# Designing a minibinder against a Lachnospiraceae MPN domain-containing protein

The binder covers a surface made largely of loops, with parts of neighbouring strands and helices, on an MPN domain-containing protein from Lachnospiraceae. Nonpolar side chains lie there among asparagines, charged residues and exposed backbone. All structures and outcomes below are computed predictions, untested by experiment.

Target sequence: MRITTYKTELNQDNLNVLVKEKSCNCTGVETLNTPSLIAEMFNVVFRLNKQTEEYLYMIALDNKGKPLGVFEISHGMVNMTICNPREIFIKALLCGASGIVIAHNHPSGDTTPSKEDIESYNRLKEAGKLIGINVLDSVIVGNSYYSFHENGI

Starting binder, 91 residues: MTYEEIKEEAKKRFREYLAEGMKPEDAIKKVLEELLKIAEENKEYKAEDMDRIHDAVYKVYREMTGGKSYKLLMQMQNLANKAARRIARNQ

The binder presents helices 3 and 4 and their connecting loop. Its Tyr70, on helix 4, rests against target residues including Pro35, Ile38, Val101 and Leu136 and hydrogen-bonds to Asp137. The same helix continues past target Asn134, while helix 3 faces target Lys129 and His149. Each step mutates the parent, meaning the best design so far.

1. Benchmarked against the parent, the variant with tyrosine 70 to glutamate and lysine 71 to methionine ranks far lower for predicted binding. The parent's Lys71 lies against target Lys64, but the variant cannot be placed reliably, so its contacts are unknown. Replacing an aromatic ring with a carboxylate near target Asp137 plausibly costs packing and adds repulsion.

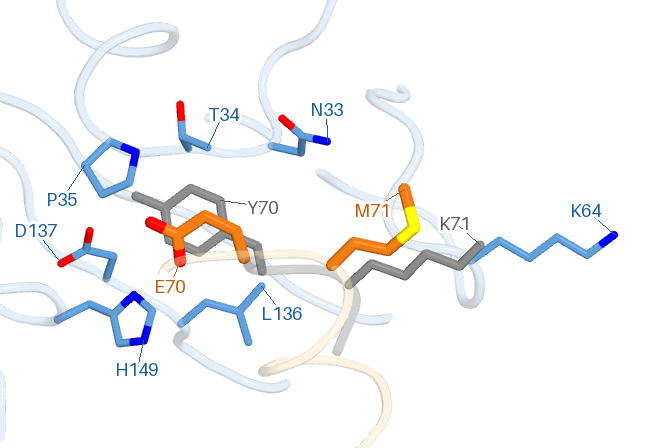
Tyrosine 70 to glutamate and lysine 71 to methionine, with old side chains gray, new ones orange and target residues, including Asn33, Lys64 and Asp137, blue. Only one of the repeated predictions is pictured each time, with dashes for its possible hydrogen bonds; some don't hold up in repeat predictions, and the text doesn't count them.

2. Predicted binding after tyrosine 58 to aspartate and tyrosine 70 to phenylalanine is much weaker. In the parent, Tyr58 on helix 3 touches and hydrogen-bonds to target His149. No dependable complex emerges, and the loss of that ring, of the binder's Tyr70 hydroxyl, or of both may be responsible.

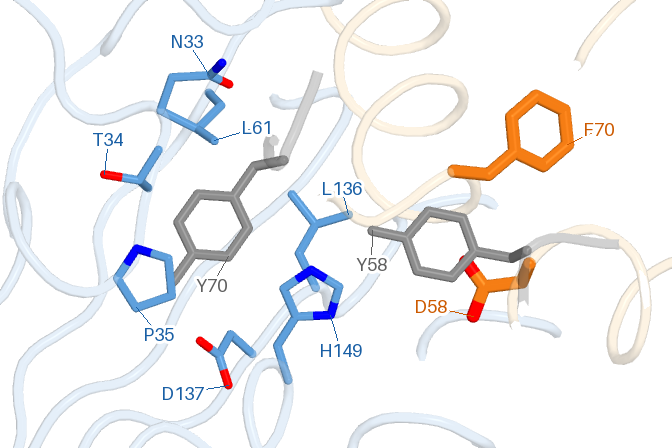
Tyrosine 58 to aspartate and tyrosine 70 to phenylalanine, laid onto the parent's pose near target Asn33, Asp137 and His149.

3. Were the binder to take on serine 69 to histidine and glutamine 77 to threonine, the expected result would be a loss of binding. Loop residue 69 keeps its hydrogen bond to target Asn33 and adds contact with Thr34, while residue 77 on helix 4 still meets target Asn134. However, binder Tyr70 and Lys71 lose backbone hydrogen bonding to Asn33, in part for Tyr70, suggesting a less well seated helix.

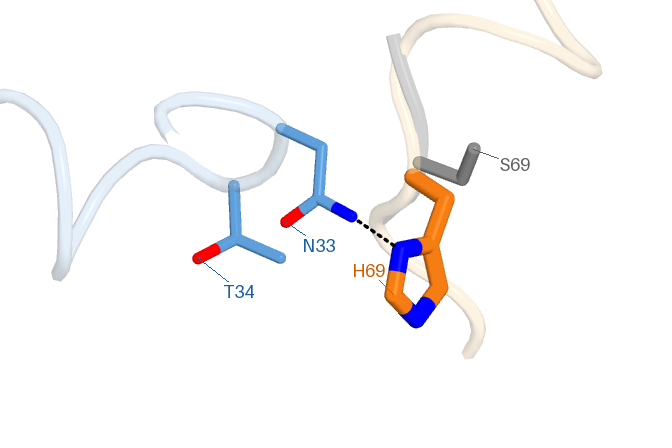
Serine 69 to histidine beside target Asn33 and Thr34.

4. For predicted binding, tyrosine 58 to arginine with lysine 68 to tyrosine is roughly neutral. Arg58 preserves the interactions with target His149. In the loop, Tyr68 trades a salt bridge to target Glu150 for broader packing and a hydrogen bond to target Ser147, while binder Ser69 releases target Asn33. Gains and losses may cancel, and the parent stays.

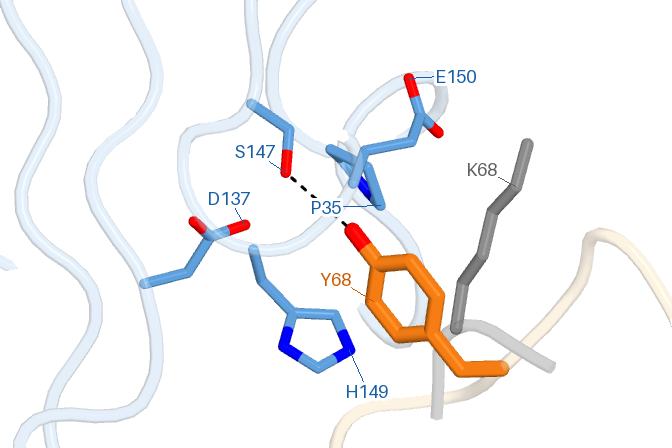
Lysine 68 to tyrosine among target Pro35, Ser147, His149 and Glu150.

5. Compared with the parent, the variant with lysine 71 to methionine and leucine 73 to glutamate ranks lower for predicted binding. On helix 4, residue 71 shifts from target Lys64 to Gly65, and Glu73 hydrogen-bonds to target His149 where leucine packed. It also brings a charge against target Leu136, which may cost more in lost hydration than the bond repays.

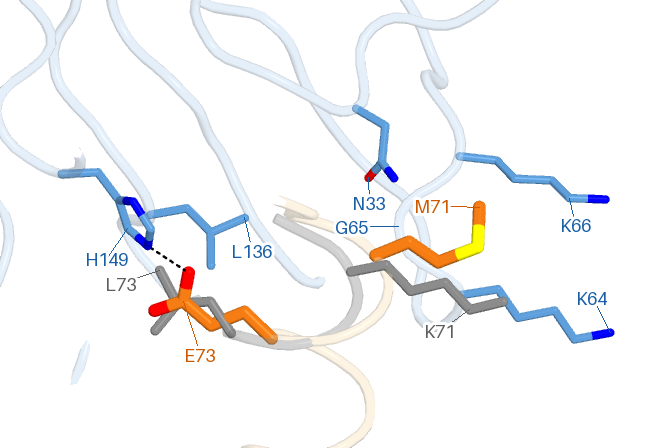
Lysine 71 to methionine and leucine 73 to glutamate near target Lys64, Gly65, Leu136 and His149.

6. Modelled binding after glycine 67 to phenylalanine and tyrosine 70 to phenylalanine is far weaker. Gly67 only grazes target His149 in the parent, and the variant finds no convincing position. A bulky residue could strain the binder's loop, and Phe70 lacks the hydroxyl to engage target Asp137.

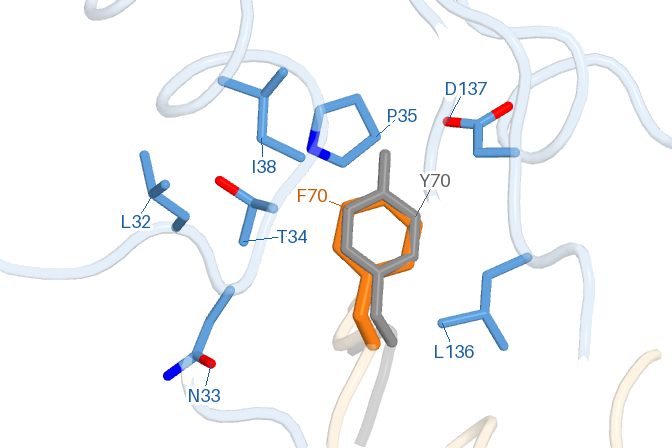
Tyrosine 70 to phenylalanine near target Pro35, Ile38, Leu136 and Asp137.

7. Were the binder to adopt leucine 73 to isoleucine and methionine 74 to tryptophan, a large loss of binding would be expected. The parent's Met74, on helix 4, fits among target Asn63, Ser98, Asn134 and Leu136. A rigid indole may be too large there, and branched isoleucine suits a helix less well, but there is no trustworthy complex to confirm either idea.

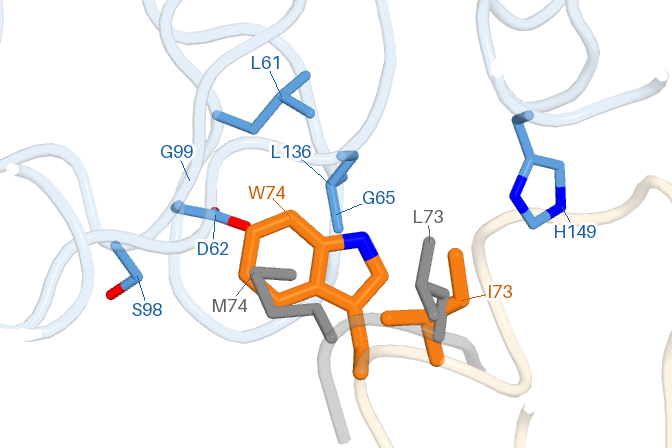
Leucine 73 to isoleucine and methionine 74 to tryptophan near target Ser98, Gly99, Leu136 and His149.

8. For computed binding, arginine 62 to methionine with tyrosine 70 to phenylalanine is strongly detrimental. Residue 62 on helix 3, formerly at the fringe, now leans on target His149. Phe70 retains the backbone bonds to target Asn33 and most of the packing, but loses His149 and the hydrogen bond to Asp137. Leaving that carboxylate without its partner is a likely cause, although Met62 may contribute.

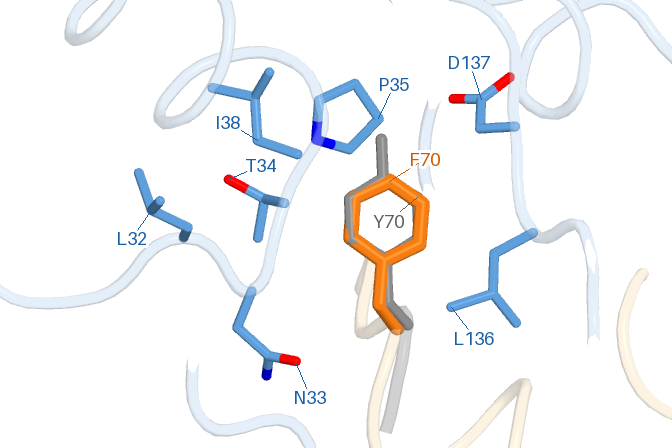
Tyrosine 70 to phenylalanine with target Asn33, Pro35 and Asp137.

9. Against the parent, the variant with tyrosine 70 to methionine and methionine 74 to leucine ranks much lower for predicted binding. Its placement is too uncertain to assign contacts. Both replacements are nonpolar, suggesting that hydrophobicity alone cannot reproduce the fit around target Leu136 and Asp137.

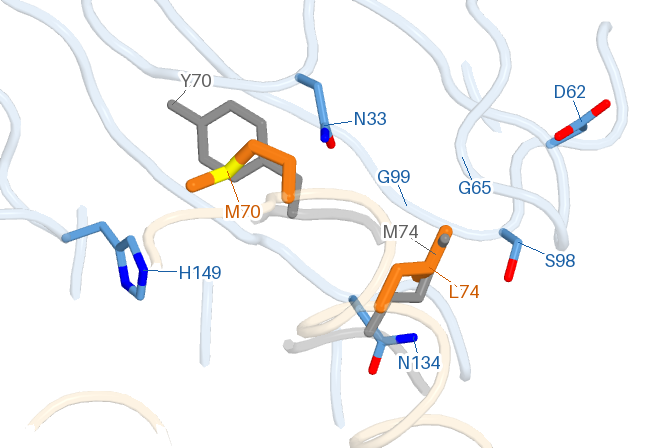
Tyrosine 70 to methionine and methionine 74 to leucine near target Asn33, Ser98, Asn134 and His149.

10. Predicted binding after glutamine 77 to glutamate and asparagine 78 to glycine is weaker. Glu77 gains a hydrogen bond to target Asn134, but residue 78 gives up its own and keeps no lasting contact. Glycine may also loosen helix 4, consistent with binder Leu73 and Met74 losing touch with target His149 and Asn63, respectively.

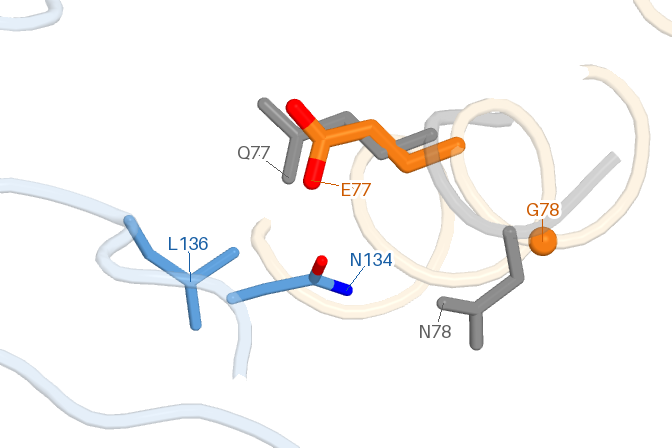
Glutamine 77 to glutamate and asparagine 78 to glycine beside target Asn134 and Leu136.

11. Were the binder to take on tyrosine 58 to arginine and glutamine 77 to methionine, the predicted result would be a large improvement in binding. Arg58 stays against target His149, but its hydrogen bond moves to the backbone of Ile153, and binder Lys59 now bonds to the backbone of target Gly152. Met77 covers target Asn134 with a less polar chain than glutamine. Since Arg58 brings no net gain in step 4, the benefit may come from Met77 or the combination. This variant becomes the parent.

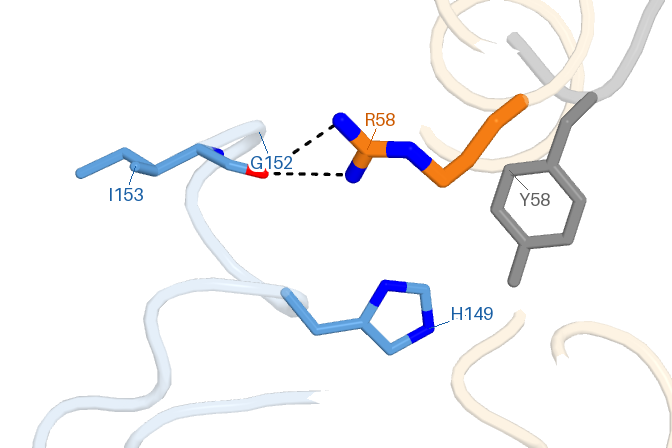
Tyrosine 58 to arginine beside target His149, Gly152 and Ile153.

12. For modelled binding, lysine 68 to glutamate with methionine 77 to leucine is highly detrimental. Residue 68 loses its salt bridge to target Glu150 and turns to His149, while binder Arg58 and Lys59 lose their hydrogen bonds to the target's C-terminal loop. Leu77 still touches target Asn134, so the charge reversal is the likelier cause.

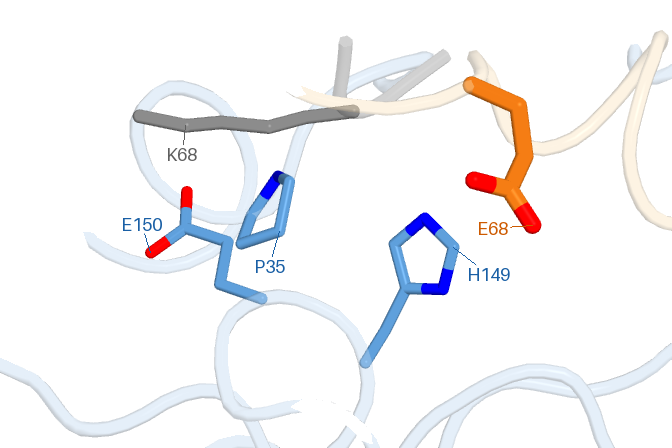
Lysine 68 to glutamate near target Pro35, His149 and Glu150.

13. Benchmarked against the parent, the variant with arginine 62 to asparagine and methionine 74 to asparagine ranks higher for predicted binding. Asn74 exchanges some packing for hydrogen bonds to target Ser98 and Asn134, which may suit this polar rim, and still touches Leu136. Asn62 withdraws from target Glu150 and Gly152, while binder Arg58 gains a bond to the backbone of target His149. The gain survives the loss of the salt bridge from binder Lys68, and neither mutation can be credited alone. Both enter the new parent.

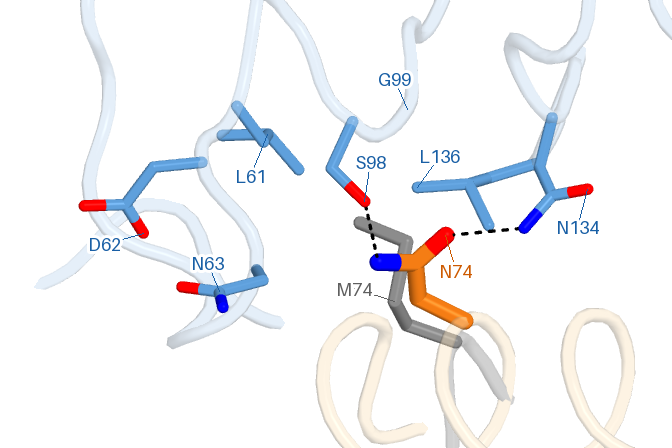
Methionine 74 to asparagine among target Ser98, Gly99, Asn134 and Leu136.

14. Computed binding after arginine 58 to lysine and tyrosine 70 to phenylalanine is much weaker. Lys58 loses arginine's hydrogen bonds to target His149 and Ile153 and approaches the similarly charged target Lys125. Phe70 again keeps most of its packing but cannot bond to target Asp137. Both changes probably matter.

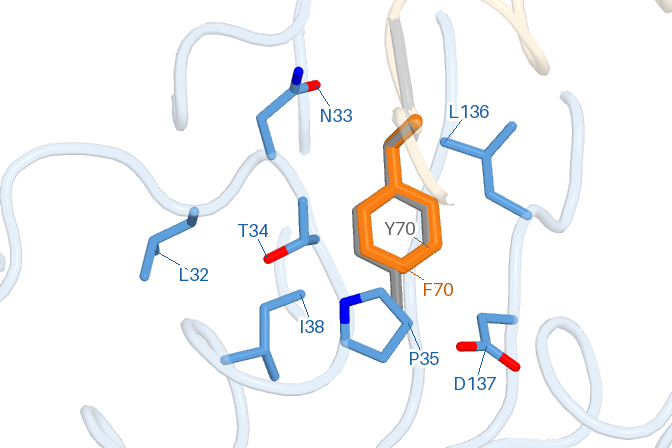
Tyrosine 70 to phenylalanine beside target Ile38, Leu136 and Asp137.

15. Were the binder to adopt tyrosine 70 to histidine and asparagine 74 to glutamine, the expected result would be a large loss of binding. His70 still hydrogen-bonds to target Asp137 but no longer reaches Ile38 or Leu61. The longer Gln74 leaves target Ser98 and Asn134 for the backbone of Asp62. A bond to Asp137 thus appears insufficient without the surrounding fit.

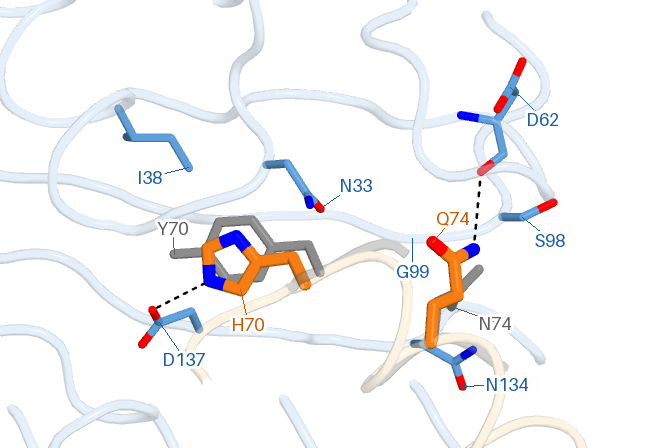
Tyrosine 70 to histidine and asparagine 74 to glutamine near target Ile38, Asp62, Ser98, Asn134 and Asp137.

The best design comes from step 13. It carries Arg58, Asn62, Asn74 and Met77, has a confidently modelled interface, and ranks far above the start for predicted binding.

Final sequence: MTYEEIKEEAKKRFREYLAEGMKPEDAIKKVLEELLKIAEENKEYKAEDMDRIHDAVRKVYNEMTGGKSYKLLNQMMNLANKAARRIARNQ

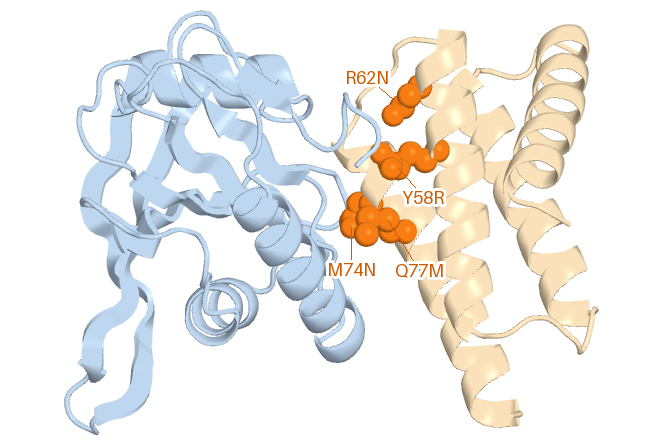
The final complex, with the target pale blue, the binder pale orange and side chains differing from the start as orange spheres.

The predictions favor tyrosine at binder position 70, with its ring on the nonpolar patch, its hydroxyl at target Asp137 and its backbone paired with target Asn33. Every replacement fares far worse, though always alongside another mutation. They also favor arginine at binder position 58, reaching the target's C-terminal backbone, together with methionine at 77. Around target Ser98 and Asn134, compact hydrogen-bonding side chains suit the binder, as at Asn74 and Asn78, while nonpolar Leu73 suits target Leu136. Binder position 62 can be small. On the evidence of paired mutations, the binder should avoid acidic residues at 68 and 73, a bulky ring at 74, glycine at 78 and loop changes that disturb its backbone bonds to target Asn33.